Reading a nanobody interface with dTDP-4-dehydrorhamnose 3,5-epimerase

The target is dTDP-4-dehydrorhamnose 3,5-epimerase, an enzyme of rhamnose biosynthesis. The site, approached here by a nanobody, spans strands and loops that mix hydrophobic and charged side chains.

Target sequence: MTDKFRKIPTDLDGVTLIEPVVLSDGRGFFFESYNKREFEKIGIYTEYVQDNHSASEKGVIRGLHFQKKHPQEKLVRVVRGSIFDVVVDLRSNSPGFGRSAGVTLSAAGATIHIPAGFAHGFLALEENTHVLYKTSEFYYPEHDAGILWNDPQLKIHWPLEEYGIQKPIVSEKDRQLPRLSEIEPPFTFGGNQP

Starting nanobody: EVQLVESGGGVVQPGGSLRLSCAASGFKFILNIMYWYRQAAGIERELIASIDAFGDTNYVKSVKGRFTISRDNSENTMYLQMNSLRAEDTGLYYCATNPPRGLLNLNSLHWGQGTLVTVSS

Backbone model:
Amino acid sequence: MTDKFRKIPTDLDGVTLIEPVVLSDGRGFFFESYNKREFEKIGIYTEYVQDNHSASEKGVIRGLHFQKKHPQEKLVRVVRGSIFDVVVDLRSNSPGFGRSAGVTLSAAGATIHIPAGFAHGFLALEENTHVLYKTSEFYYPEHDAGILWNDPQLKIHWPLEEYGIQKPIVSEKDRQLPRLSEIEPPFTFGGNQP
Amino acid sequence: EVQLVESGGGVVQPGGSLRLSCAASGFKFILNIMYWYRQAAGIERELIASIDAFGDTNYVKSVKGRFTISRDNSENTMYLQMNSLRAEDTGLYYCATNPPRGLLNLNSLHWGQGTLVTVSS
Repeated sequence: MTDKFRKIPTDLDGVTLIEPVVLSDGRGFFFESYNKREFEKIGIYTEYVQDNHSASEKGVIRGLHFQKKHPQEKLVRVVRGSIFDVVVDLRSNSPGFGRSAGVTLSAAGATIHIPAGFAHGFLALEENTHVLYKTSEFYYPEHDAGILWNDPQLKIHWPLEEYGIQKPIVSEKDRQLPRLSEIEPPFTFGGNQP
Repeated sequence: EVQLVESGGGVVQPGGSLRLSCAASGFKFILNIMYWYRQAAGIERELIASIDAFGDTNYVKSVKGRFTISRDNSENTMYLQMNSLRAEDTGLYYCATNPPRGLLNLNSLHWGQGTLVTVSS
């Protein structure tokens, strides 16, 4: 049996990229996008209870979202097109609290594993971009929350000009989200020490 | 190492045609979205066309209907067929692709060195 996934750490504690082994030939490609046994080998034991699917036009920004209660761990991958995916650590007392990271994801590329306690969003870099993601908790609309996508404190560089995007398309709801400084930190980094 | 090498540029009269090639190595070409950019003197590089792993194409309005992007996955080569060329199409043409493994350091496109297209009487 060959290893089917490779875990790549990021600068944010607990956020990792998962790179699949992709088999390709003249007909196209095949890979396992999720495999419970293989994910357990790389330390991911989470039971994912919901799959979400979005389609976005080029230049759409969605986020930055989190669920206050019943927080969600996420596996996010691109099915078609590409995104610039952004995560922000919202766990007070975390060494990374308030820090962001961004990564470009594309079809047949890496999946990003995002622990509970992070805000998440993305910019669609191509027309007709499809994102599929698994969550560890069901959606509870009364706990849906977020922070402003262009909050200057977050220091996110959205690659707009690089992809010929003059003005991002952002929903009214997402444009009205608060800045990080305007909310109480919604999560606490779990302390433990032997 | 990712390498992209453009070729096929040259001098052509208005209304003429050129075919550009981009030879790719150092990554799994069949899995990556490929791009053509161009840069005219004194202005920033602009994205003009893309082709994804499924063969779906996108074009900016200024080239749509005149330029055709294609790929040959067996030769790891992308093409740009440019028809009905205009003086405004003069510039340095680059191929580009996404980072091979979703690197953490923002959106860092890899570019070739470019091939020059001159459209003049």

Initially, the binder's CDR1 loop meets target V22, F29, E126 and Y163, CDR2 meets F29, R80 and E127, and CDR3 touches L17. All structures and binding changes here come from computer prediction, not laboratory measurement. Each design is made from, and compared with, the best so far, called the reference.

Q: Binder F54, in CDR2, rests against target F29 and R80. Does F54W reduce predicted affinity?

A: Yes, sharply. No reliable binding mode emerges, perhaps because tryptophan is too large for the space.

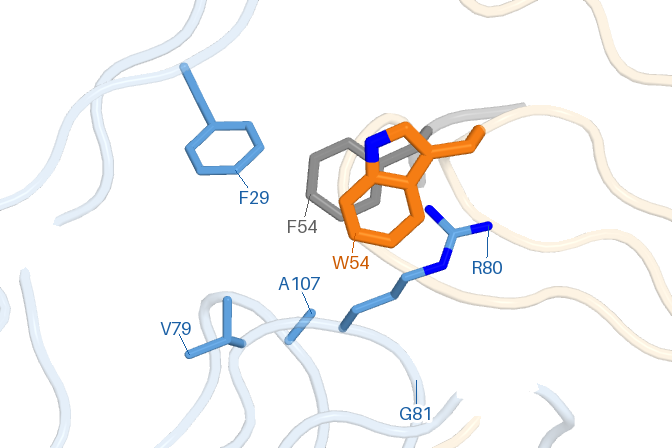
F54W near target F29 and R80, with the old side chain gray, the new one orange and target residues blue. Here and below, any dashes link polar atoms that lie close in one sampled model; the description keeps to bonds found in a majority of the models.

Q: Binder G102, in CDR3, has no consistent target contact. Is predicted binding lower or higher after G102F?

A: Neither; essentially the same. The ring only grazes target I8 and P9. Binder L104 and N105 gain contacts around target A101, without evident benefit.

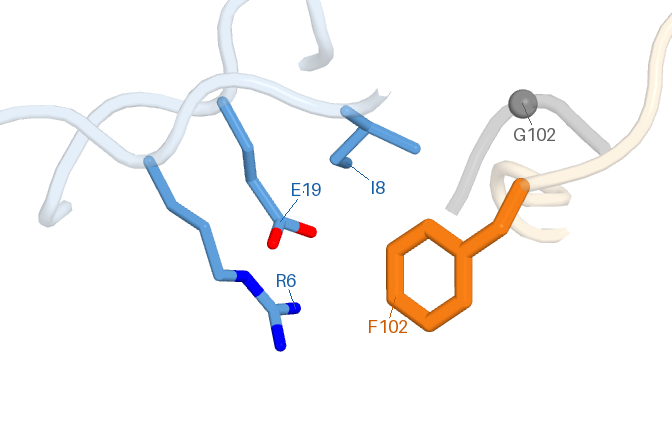
G102F near target R6, I8 and E19, with the old binder overlaid on the new pose.

Q: Binder L109, in CDR3, brushes target Y163. Would you expect L109I to improve, impair or maintain binding?

A: It is predicted to maintain it. Isoleucine settles against target E162 and Y163, while packing elsewhere is both gained and lost, possibly an even trade.

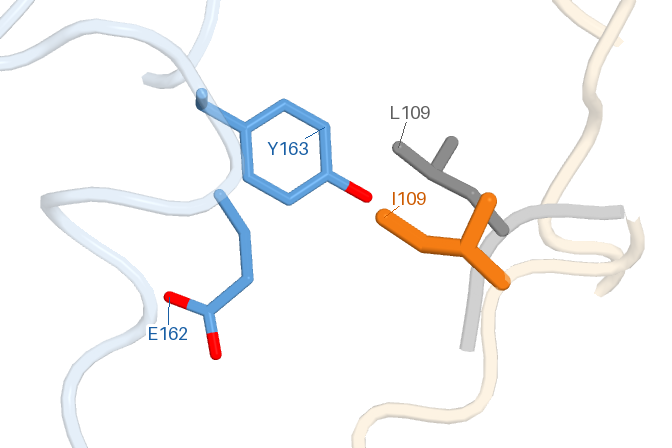
L109I beside target E162 and Y163.

Q: Starting again from binder L109 and its light touch on target Y163, does L109M reduce predicted affinity?

A: No, it leaves it as is. Methionine lies against target Y163, so this position seems to accept several similarly sized hydrophobic side chains.

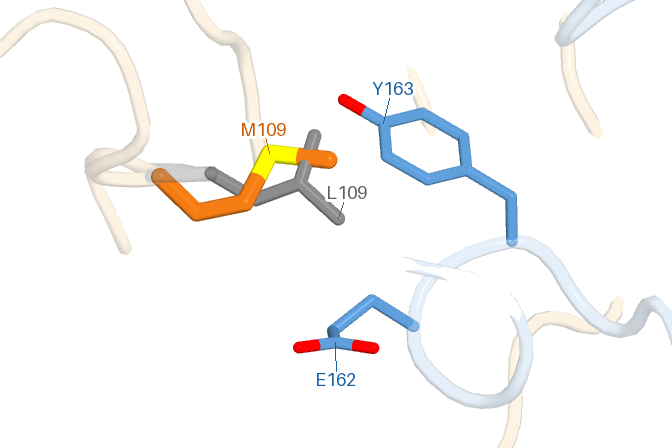
L109M beside target E162 and Y163.

Q: Binder G102 still lacks a steady partner. Is modelled binding lower or higher after G102R?

A: Neither; about the same. The arginine sits near target R6, another positive charge, at no apparent net cost.

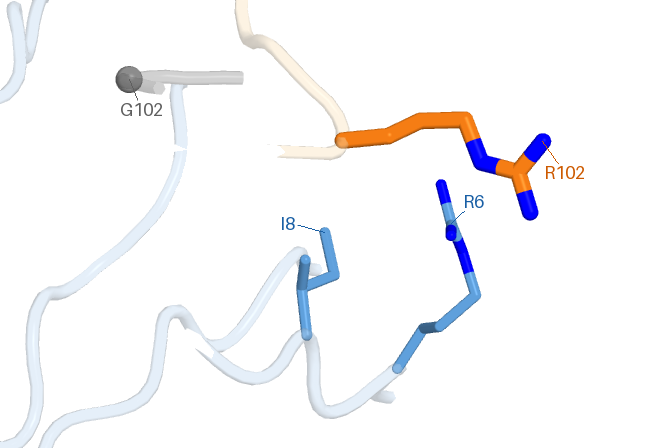
G102R near target R6 and I8, with the old binder overlaid on the new pose.

Q: In CDR1, binder I33 touches target E126, while binder Y35 hydrogen-bonds to that glutamate and leans on target Y163. Does I33E/Y35L improve, impair or maintain binding?

A: It is predicted to impair it severely, leaving no dependable pose. Placing an acid beside target E126 while removing a hydrogen-bond donor is plausibly unfavorable, but the two effects cannot be separated.

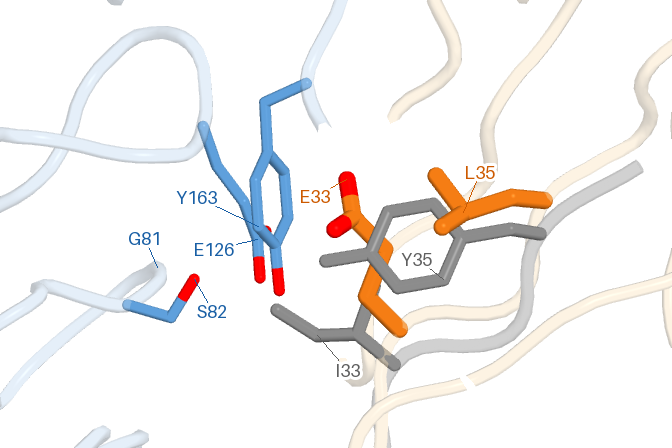
I33E/Y35L near target E126 and Y163.

Q: Binder L31, in CDR1, sits against target V22 and F29, and binder D56, in CDR2, forms a salt bridge with target R80. Does L31F/D56W reduce predicted affinity?

A: Yes, greatly, and the binder's placement becomes uncertain. Added bulk at either position, or the missing charge pair, could be responsible.

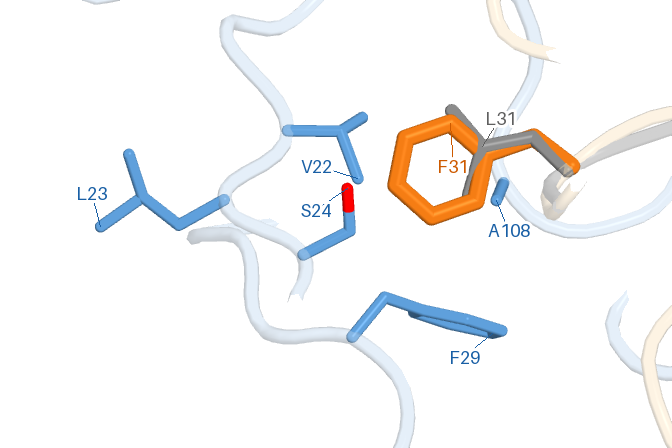
L31F near target V22 and F29, with the variant overlaid on the earlier pose.

Q: Binder N107, in CDR3, just reaches target T104. Is predicted binding lower or higher after N107H?

A: Neither; essentially unchanged. Histidine nestles against target F84, P159 and Y163, a reminder that extra contacts need not make a better design.

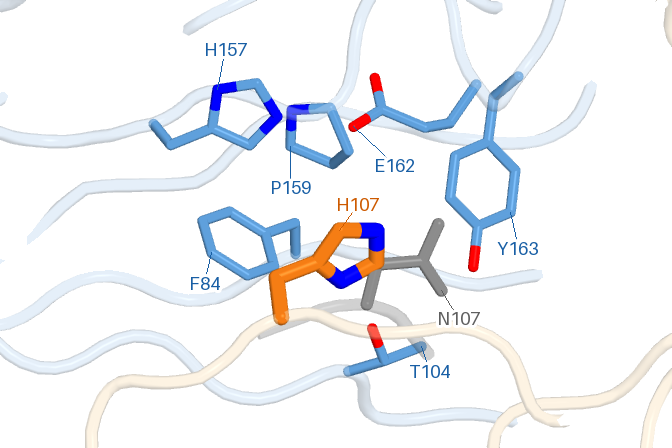
N107H among target F84, T104, P159 and Y163.

Q: Return to binder F54, against target F29 and R80. Does F54M improve, impair or maintain binding?

A: It is expected to impair it, and no convincing pose remains. With both tryptophan and methionine falling short, the site appears to prefer a flat ring of phenylalanine's size.

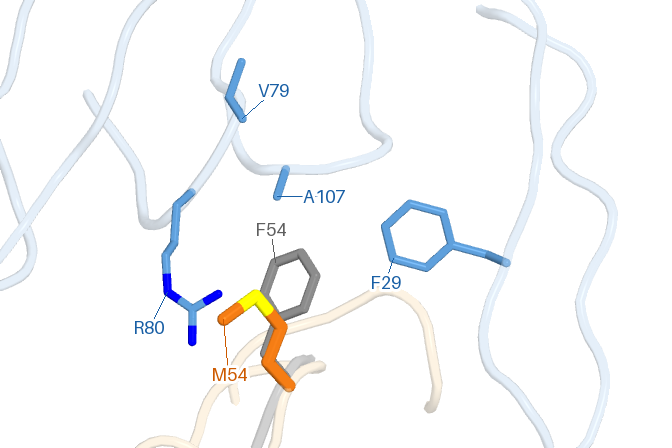
F54M near target F29 and R80, with the variant overlaid on the earlier pose.

Q: Binder D52, in CDR2, lightly touches target R80. Does D52E reduce predicted affinity?

A: Yes, by a wide margin, with no trustworthy complex to inspect. The charge is unchanged, so glutamate's extra length is the likely problem.

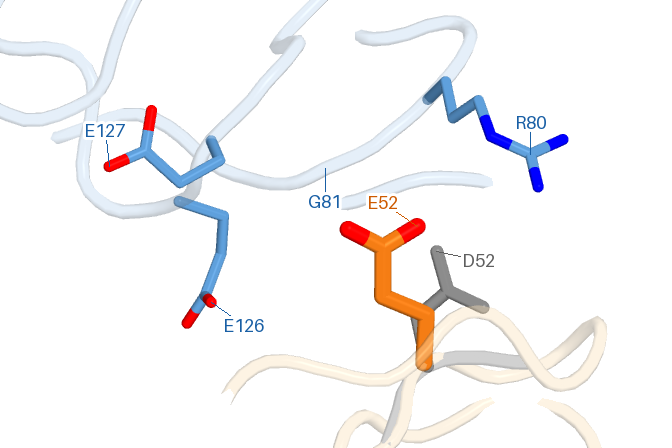
D52E near target R80, E126 and E127, with the variant overlaid on the earlier pose.

Q: Binder G102 has no side chain and no lasting target contact. Is predicted binding lower or higher after G102Y?

A: Much higher, and this design replaces the start as the reference. Tyrosine fits against target I8, L17, V103, L105 and A110 and hydrogen-bonds to the A110 backbone. Elsewhere, binder D52 gains a salt bridge with target R80. Since neither phenylalanine nor arginine helps, the hydroxyl probably anchors the ring in this hydrophobic patch.

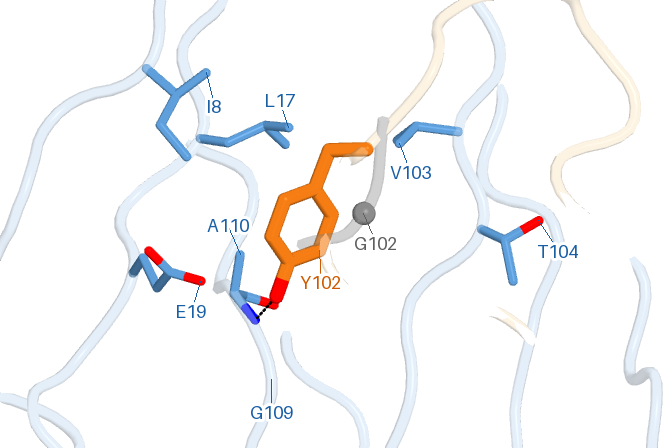
G102Y among target I8, L17, V103 and A110.

Q: Binder N107 now lies against target E162. Would you expect N107P to improve, impair or maintain binding?

A: It is predicted to improve it, and N107P joins the reference. Proline contacts target P159 as well as E162, although binder S50 loses its hydrogen bond to target E126 and binder L104 slips off target V103. Histidine also reaches P159 without benefit in the earlier background, so proline may help by stiffening the loop.

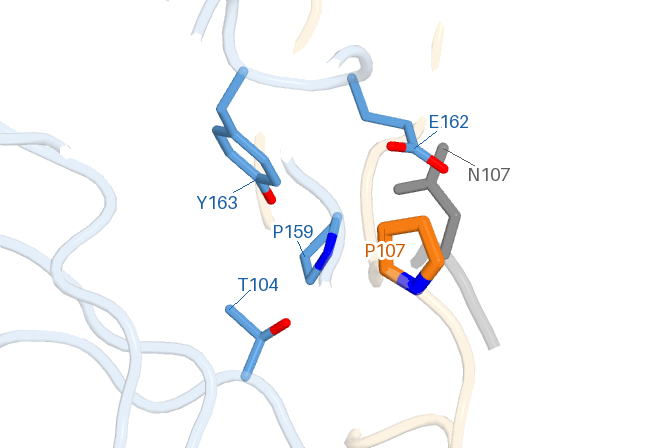
N107P near target P159, E162 and Y163.

Q: Binder L103, in CDR3, skims target G102 and V103. Does L103K reduce predicted affinity?

A: No, it leaves it about as is. Lysine finds no steady partner, and binder P107 loses its packing. The side chain at 103 probably contributes little.

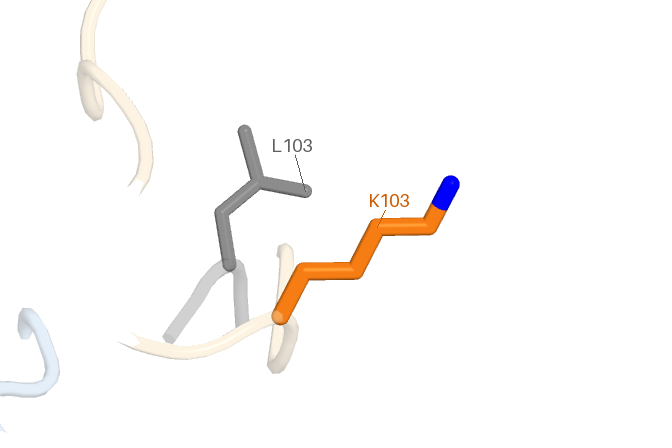
L103K, with no target residue close enough to draw.

Q: Binder I33 rests on target E126, which binder S50, in CDR2, now only grazes. Is modelled binding lower or higher after I33R/S50A?

A: Lower. Arginine forms a salt bridge with target E126, but binder Y35 loses its hold on that glutamate, and framework L47 of the binder leaves target Y163. The new pairing may displace better contacts, though neither mutation is tested alone.

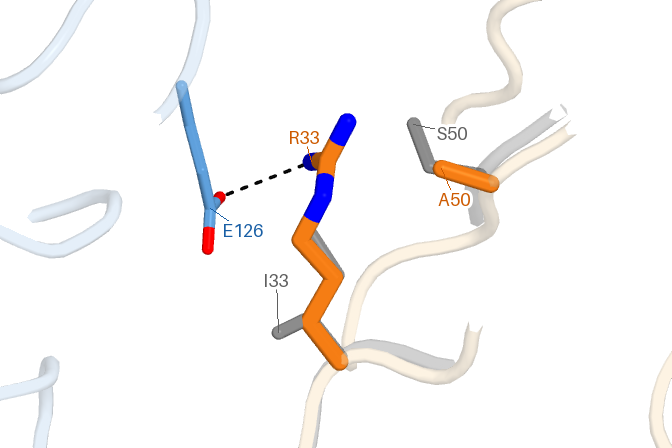
I33R/S50A beside target E126.

Q: Binder N98, in CDR3, contacts target T104 and Y163, hydrogen-bonding to the latter. Does N98R improve, impair or maintain binding?

A: It is predicted to impair it heavily, and the pose is unresolved. A long, charged arginine probably cannot fit where the short amide sits.

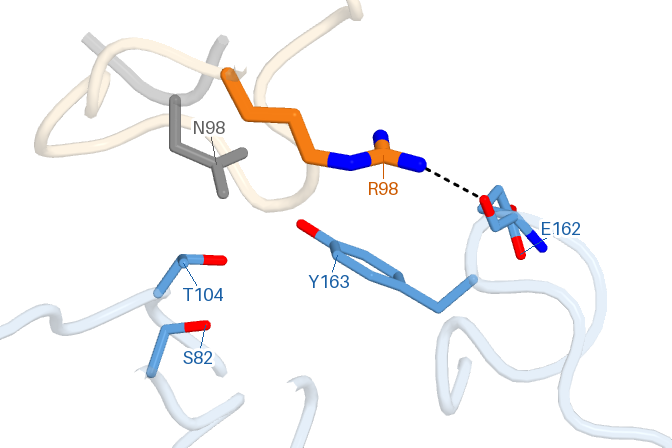
N98R near target T104 and Y163.

Q: Binder P100, in CDR3, makes glancing contact with target E19. Does P100D reduce predicted affinity?

A: Yes, substantially. Aspartate likewise just brushes E19. New hydrogen bonds appear elsewhere, but binder Y102 loses its bond to target A110, and binder D52 its salt bridge. Charge repulsion or a loosened loop may be the cause.

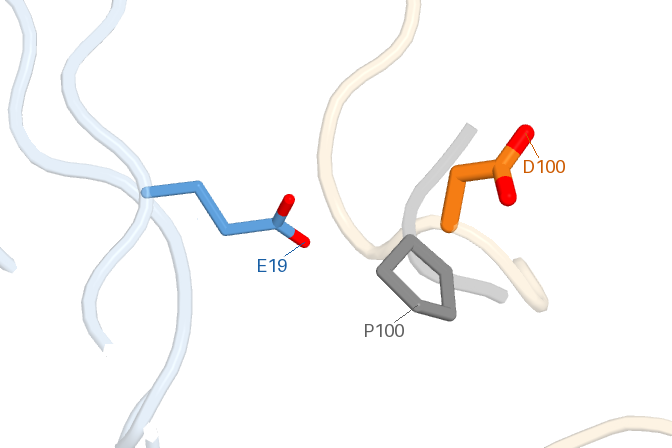
P100D beside target E19.

Q: Binder I30, in CDR1, skims target S24, D25 and G26, while binder A53, in CDR2, has no regular partner. Is predicted binding lower or higher after I30R/A53I?

A: Higher, and both mutations enter the reference. Arginine hydrogen-bonds to the backbone of target D25, and isoleucine reaches target F29. Binder L104 and S108 also gain packing, on target V103 and T104 respectively. Either mutation, or both, could explain the gain.

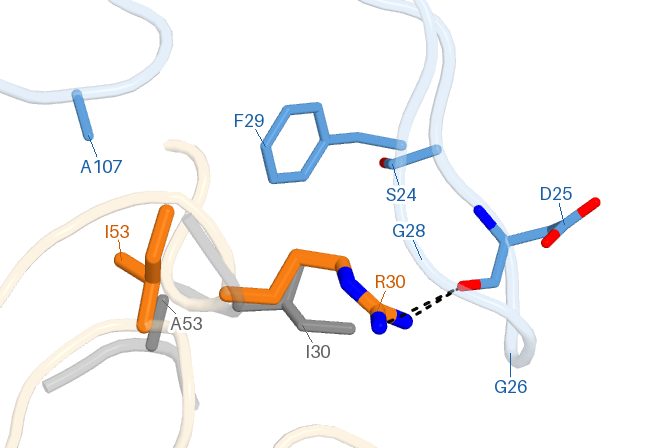
I30R/A53I near target S24, D25, G26 and F29.

Q: Binder L104, in CDR3, lies against target T10 and V103. Does L104T improve, impair or maintain binding?

A: It is expected to maintain it, so the reference keeps leucine. Threonine retains both contacts and adds a hydrogen bond to target D11. Losses elsewhere, including the bond from binder K28 to target V22, may offset the gains.

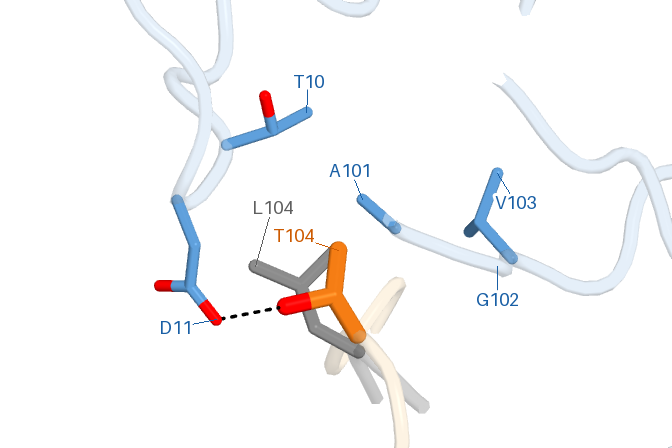
L104T near target T10, D11 and V103.

The best design overall carries I30R/A53I/G102Y/N107P. Its interface is confidently modelled, and its predicted binding is far better than the start's.

Final nanobody: EVQLVESGGGVVQPGGSLRLSCAASGFKFRLNIMYWYRQAAGIERELIASIDIFGDTNYVKSVKGRFTISRDNSENTMYLQMNSLRAEDTGLYYCATNPPRYLLNLPSLHWGQGTLVTVSS

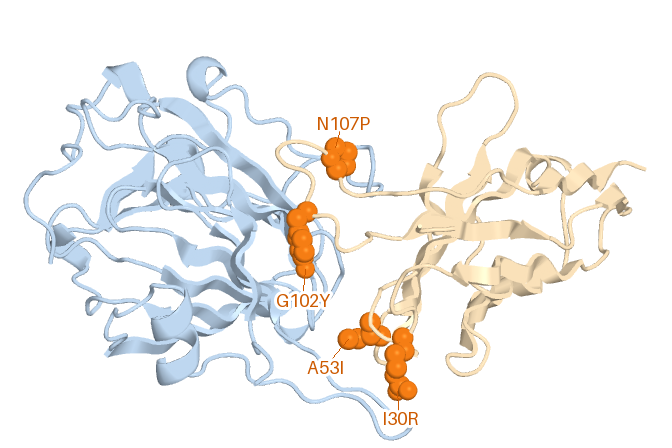
The final complex, with the target pale blue, the binder pale orange and the I30R/A53I/G102Y/N107P side chains as orange spheres.

Against this target, the predictions most clearly favor tyrosine at binder position 102, where it covers a hydrophobic patch and bonds to the backbone of target A110. Elsewhere in CDR3 they favor prolines at 100 and 107 and a compact asparagine at 98, facing target Y163. Binder positions 103, 104 and 109 tolerate the alternatives tried.

Around target F29 and R80, they favor binder F54 with aliphatic L31 and I53, plus short aspartates at 52 and 56 to pair with the arginine. Binder R30, supported only together with I53, offers a hydrogen-bond donor to the nearby target loop. At target E126, they favor the binder's hydrophobic I33 and hydrogen-bonding Y35.

They disfavor replacing the phenyl ring at binder position 54, lengthening the acid at 52, arginine at 98 and aspartate at 100. The paired mutations that put a charge at 33, or large aromatics at 31 and 56, also fare poorly, so even a new salt bridge needs weighing against the contacts it may displace.